Student: The binder covers a surface where helices and strands of the target offer aromatic side chains beside an acidic loop. The target is a DUF2750 domain-containing protein: MMAIHLMADLESDKQRFITRARQSGKVWGLRWKEDGEDKWAYCLSNNTEGDDDLESDISVFVFWSDQAYARRHAVAEWAKYVATSIELDEFIEYWLSNMQEEGVLVGVNFNAELAGIELEPAVLAEALAG

The starting nanobody is: AVQLQASGGGFVQPGGSLRLSCAASGFLPFILSMGWFRQAPGKEREFVSAINLNDGTTYYADSVKGRFTISRDNSKNTVYLQMNSLRAEDTATYYCAATSRLIMTEGGVSYWGQGTQVTVSS

How are edits judged?

Tutor: Structures and outcomes are computed rather than measured, so every change in binding reflects how a predicted interface is rated. Each candidate is compared with the baseline, the best design so far. Numbering is sequential along each chain, without an antibody scheme.

Student: What does p.Phe27Asp in CDR1 do?

Tutor: Computed binding goes down sharply. Phe27 rests against the target's helical Tyr94, Trp95 and Asn98, and with aspartate no reliable complex emerges. A small charged group probably cannot replace a ring on this aromatic patch.

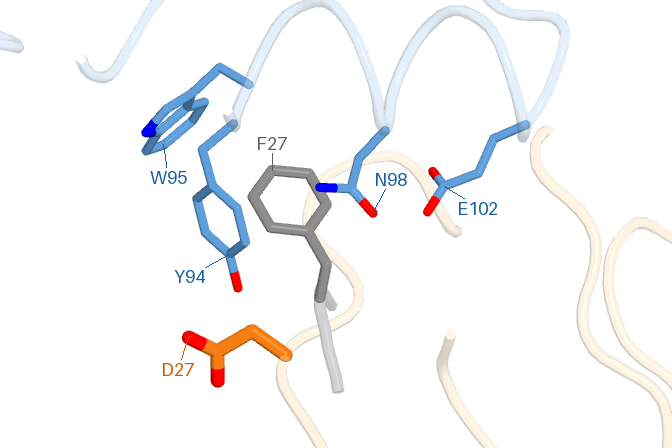
The p.Phe27Asp candidate is overlaid on the earlier pose near target Tyr94, Trp95 and Asn98, with the old side chain gray, the new one orange and target residues blue. Each close-up shows one of several predicted models, with close polar atoms joined by dashes; a bond that most other predictions lack is treated as absent in the text.

Student: And p.Phe30Trp in CDR1 with p.Arg101Asn in CDR3?

Tutor: Computed binding goes far down. In the baseline, Phe30 nestles among target Phe61, Trp95 and Met99, while Arg101 lies against Asp57 and Ile58. The candidate's placement is uncertain; the larger ring may crowd, or asparagine may lack reach.

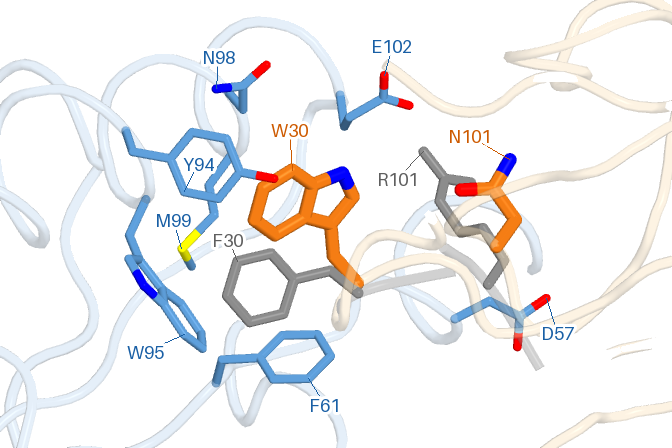
Edits p.Phe30Trp and p.Arg101Asn appear with target Asp57, Phe61, Trp95 and Met99.

Student: What about p.Leu32Phe in CDR1 with p.Leu102Ile in CDR3?

Tutor: They send computed binding steeply down. Both leucines touch target Tyr42, with Leu32 also reaching Phe61 and Leu102 reaching Leu44. The replacements stay hydrophobic yet give no dependable pose, suggesting that shape matters at one or both sites.

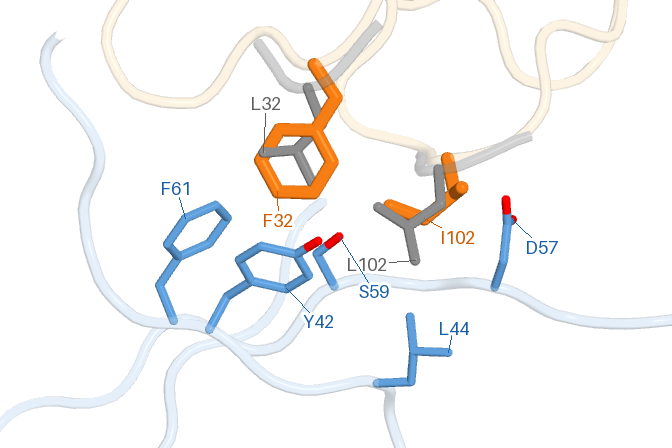
Edits p.Leu32Phe and p.Leu102Ile appear with target Tyr42, Leu44 and Phe61.

Student: How do p.Gly108Asn and p.Ser110Asn in CDR3 fare?

Tutor: Computed binding goes up, and both enter the baseline. Asn110 keeps serine's hydrogen bond to the backbone of target Glu102 and adds packing against that residue. Position 108 has no steady partner before or after. Elsewhere, Phe30 gains contact with target Asn98, while Tyr111 loses packing against Glu101. The added packing may help, but neither edit is isolated.

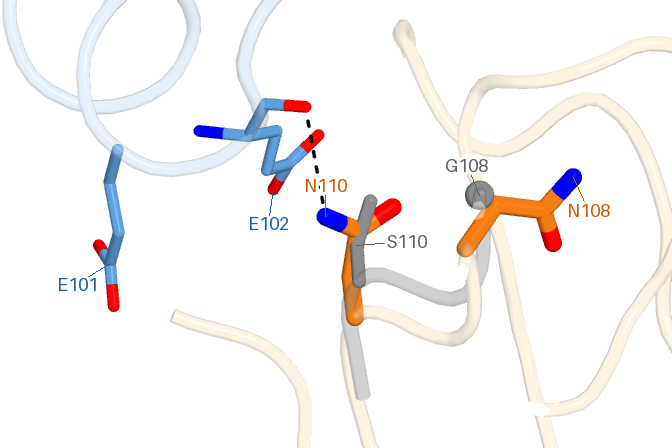
Edits p.Ser110Asn and p.Gly108Asn are shown with target Glu101 and Glu102.

Student: What of p.Ser100Thr with p.Arg101Trp, both in CDR3?

Tutor: Here computed binding goes down. Thr100 keeps serine's hydrogen bonds to target Ser59 and Glu102, adding contact with Glu102 and Val104. Trp101 lies against target Asp57 and Ile58 but cannot form the salt bridge Arg101 now makes with Asp57. That loss, with others at binder Phe30, Asn54 and Asn110, may outweigh the extra packing.

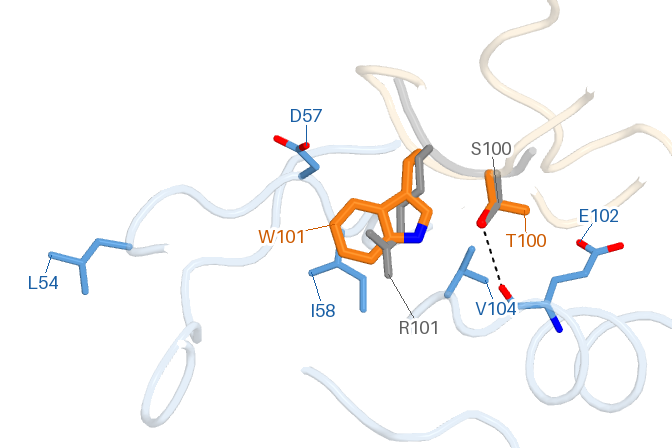
Edits p.Ser100Thr and p.Arg101Trp appear with target Asp57, Ile58, Glu102 and Val104.

Student: And p.Arg101Asn with p.Tyr111Thr, also in CDR3?

Tutor: Computed binding goes down a long way. Asn101 trades the salt bridge to target Asp57 for a hydrogen bond to its backbone. Thr111 only grazes target Glu102, which tyrosine both leans on and hydrogen-bonds. Binder Ser100 and Leu102 also lose contacts, so the loop's grip may loosen broadly.

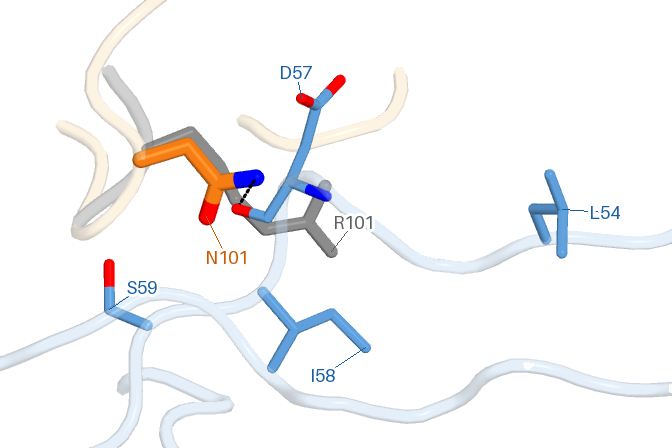
Edit p.Arg101Asn is shown with target Asp57, Ile58 and Ser59.

Student: What happens with p.Phe30Val and p.Ile31Lys in CDR1?

Tutor: Computed binding goes down heavily, with no trustworthy pose. Valine may underfill Phe30's place among target Phe61, Trp95 and Met99. Ile31 only brushes target Glu102, but a charge there could disturb the binder's loop.

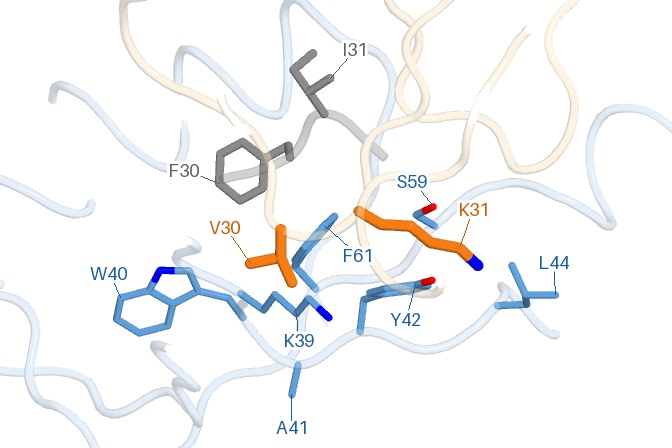
Edits p.Phe30Val and p.Ile31Lys are overlaid on the earlier pose, with target Tyr42, Leu44 and Phe61.

Student: And p.Ser100Asn alone?

Tutor: It takes computed binding far down. Asn100 retains the hydrogen bonds to target Ser59 and Glu102 and adds packing against Glu102 and Val104. However, Arg101 loses its bridge to target Asp57, and Phe30 its contact with Asn98. Extra bulk here probably shifts other parts of the interface.

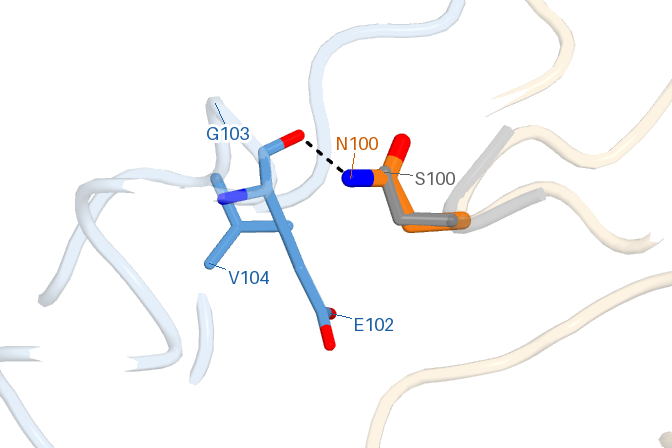
Edit p.Ser100Asn appears with target Glu102, Gly103 and Val104.

Student: How about p.Leu102Tyr with p.Tyr111Arg?

Tutor: Computed binding goes down markedly, and the binder cannot be placed reliably. Tyrosine may be too large for leucine's spot against target Tyr42 and Leu44. Arginine complements the charge of target Glu102 but may not reproduce the ring's packing.

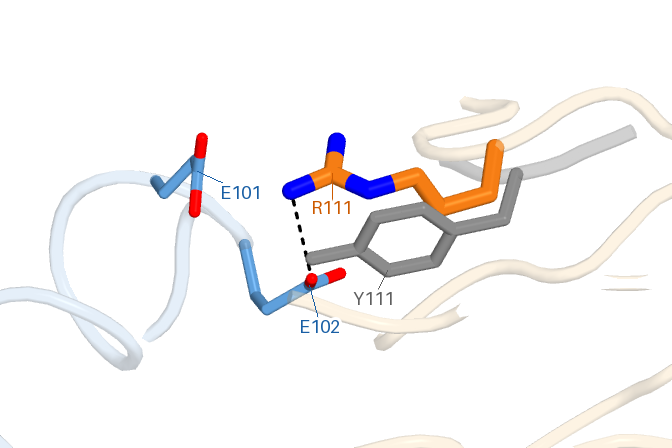
Edit p.Tyr111Arg is shown with target Glu101 and Glu102.

Student: What do p.Leu32Ile and p.Tyr111Trp give?

Tutor: Again computed binding goes far down. Baseline Leu32 touches target Tyr42, and Tyr111 hydrogen-bonds to Glu102. Altered branching or a larger ring could spoil the fit, but the pose is too uncertain to tell.

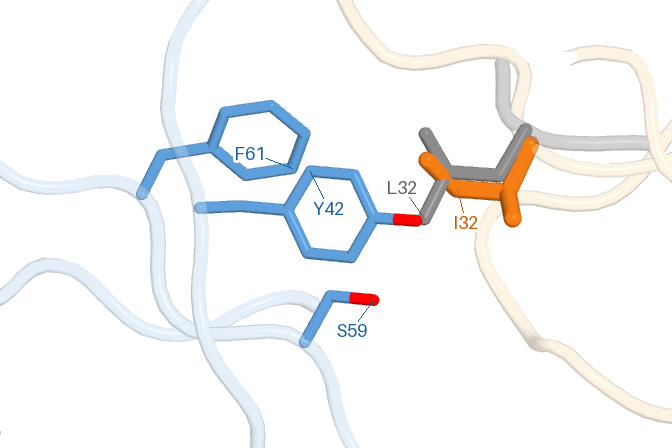
Edit p.Leu32Ile appears with target Tyr42, Ser59 and Phe61.

Student: And p.Ile31Phe by itself?

Tutor: Computed binding goes down sharply, leaving no convincing pose. Ile31's faint contact with target Glu102 does not explain this; perhaps it supports the shape of CDR1.

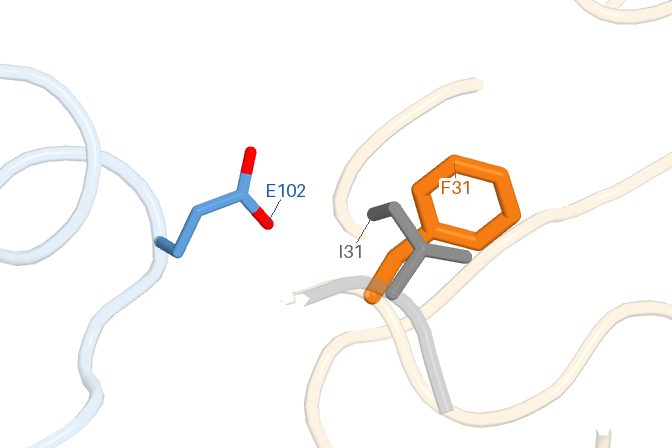
Edit p.Ile31Phe is shown with target Glu102.

Student: What about p.Asn54Asp in CDR2 with p.Tyr111Thr?

Tutor: Computed binding stays about level, so the baseline stands. Asp54 keeps the hydrogen bonds to target Lys39 and Tyr42, adding a salt bridge with the lysine and packing against the tyrosine. Thr111 largely lets go of target Glu102. A gain and a loss may cancel.

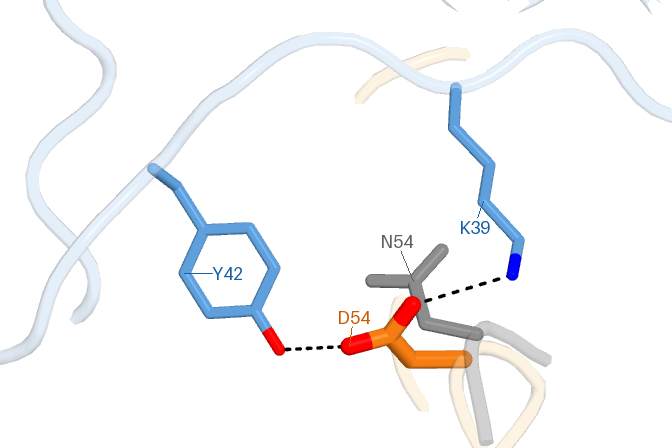
Edit p.Asn54Asp appears with target Lys39 and Tyr42.

Student: How does p.Gly107Arg in CDR3 fare?

Tutor: It brings computed binding up and joins the baseline. Glycine has no steady target contact, and arginine only skims target Glu55, so direct contacts explain little. Its positive charge may suit the acidic loop at longer range.

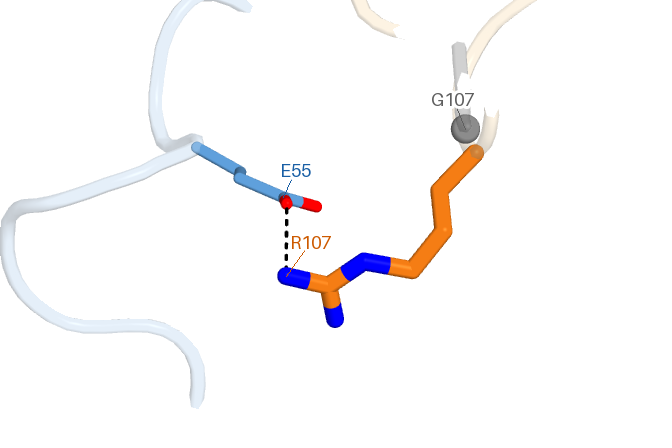
Edit p.Gly107Arg is shown with target Glu55.

Student: And p.Ser100Tyr with p.Arg101Asn?

Tutor: Computed binding goes steeply down, with no settled pose. Tyrosine probably crowds the site where serine bonds to target Ser59 and Glu102, while asparagine removes the charge that pairs with Asp57.

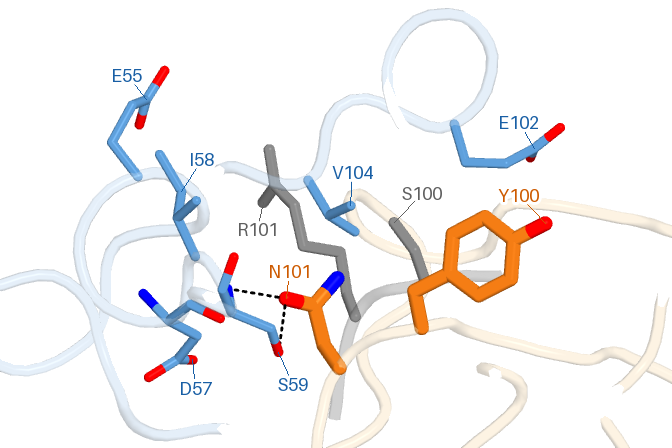
Edits p.Arg101Asn and p.Ser100Tyr appear with target Asp57, Ser59 and Glu102.

Student: What does p.Ile103Thr in CDR3 do?

Tutor: Computed binding is roughly unchanged, and the edit is not kept. Ile103's backbone hydrogen bond to target Asp57 gives way to a faint touch on Ser56, which binder Arg101 now also contacts, possibly compensating.

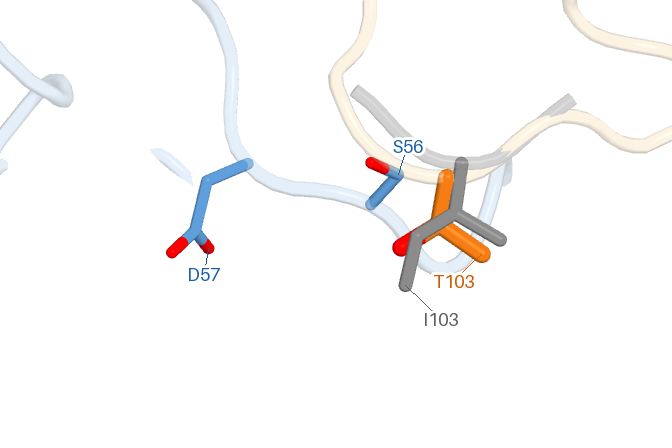
Edit p.Ile103Thr is shown with target Ser56 and Asp57.

Student: How about p.Ser100Asp with p.Asn110Ser?

Tutor: Down goes computed binding, by a wide margin, and the pose is unreliable. Both baseline residues hydrogen-bond to the backbone of target Glu102. Aspartate may be repelled by that glutamate, and restoring serine may forfeit Asn110's packing.

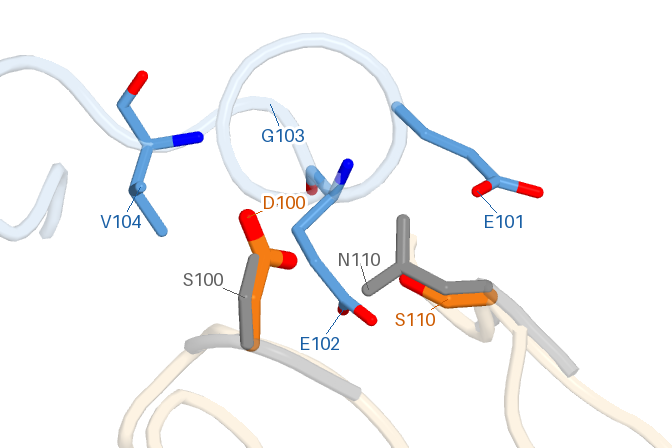
Edits p.Ser100Asp and p.Asn110Ser appear with target Glu101, Glu102 and Val104.

Student: And p.Asn54Asp with p.Leu102Val?

Tutor: Computed binding goes up, and both are kept. Asp54 again adds the salt bridge to target Lys39 and packing against Tyr42. Val102 still touches target Tyr42 but gives up leucine's Leu44 contact and backbone bond to Asp57. Meanwhile binder Arg101 and Ile103 gain contacts with target Ser56, and Thr105 with Glu55. The charge pair may help, and valine may let CDR3 resettle, but their shares cannot be separated.

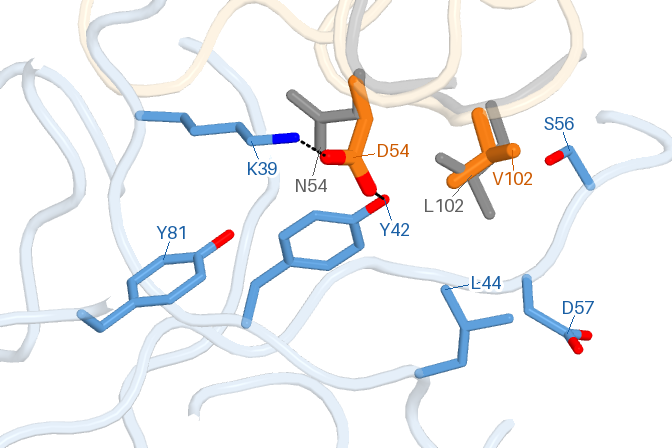
Edits p.Asn54Asp and p.Leu102Val appear with target Lys39, Tyr42, Leu44 and Ser56.

Student: Which design is best overall?

Tutor: That candidate, whose computed binding is far above the start's, with a confidently predicted interface. It carries p.Asn54Asp, p.Leu102Val, p.Gly107Arg, p.Gly108Asn and p.Ser110Asn. Here Arg107 forms a salt bridge with target Asp53, and Asn108 rests on target Leu54.

Its sequence is: AVQLQASGGGFVQPGGSLRLSCAASGFLPFILSMGWFRQAPGKEREFVSAINLDDGTTYYADSVKGRFTISRDNSKNTVYLQMNSLRAEDTATYYCAATSRVIMTERNVNYWGQGTQVTVSS

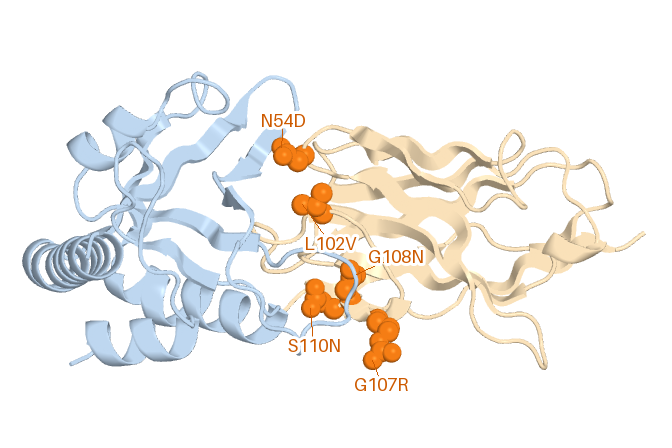
The whole final complex shows the target in pale blue and the binder in pale orange, with side chains that differ from the start as orange spheres.

Student: What does this target want from a binder?

Tutor: The predictions favor phenylalanines at binder positions 27 and 30 against the patch around target Trp95, with Ile31 and Leu32 preserved and a compact aliphatic residue at 102 beside target Tyr42. They also favor complementary charges: Asp54 facing target Lys39, framework Arg72 facing Glu37, and arginines at 101 and 107 along the acidic loop. Around target Glu102, they prefer small, neutral Ser100 with hydrogen bonds from Asn110 and Tyr111.

They argue against reshaping the hydrophobic residues of CDR1, enlarging position 100 or removing Arg101, although much of that evidence comes from paired edits. Extra local packing is no guarantee of better predicted binding when contacts elsewhere are lost.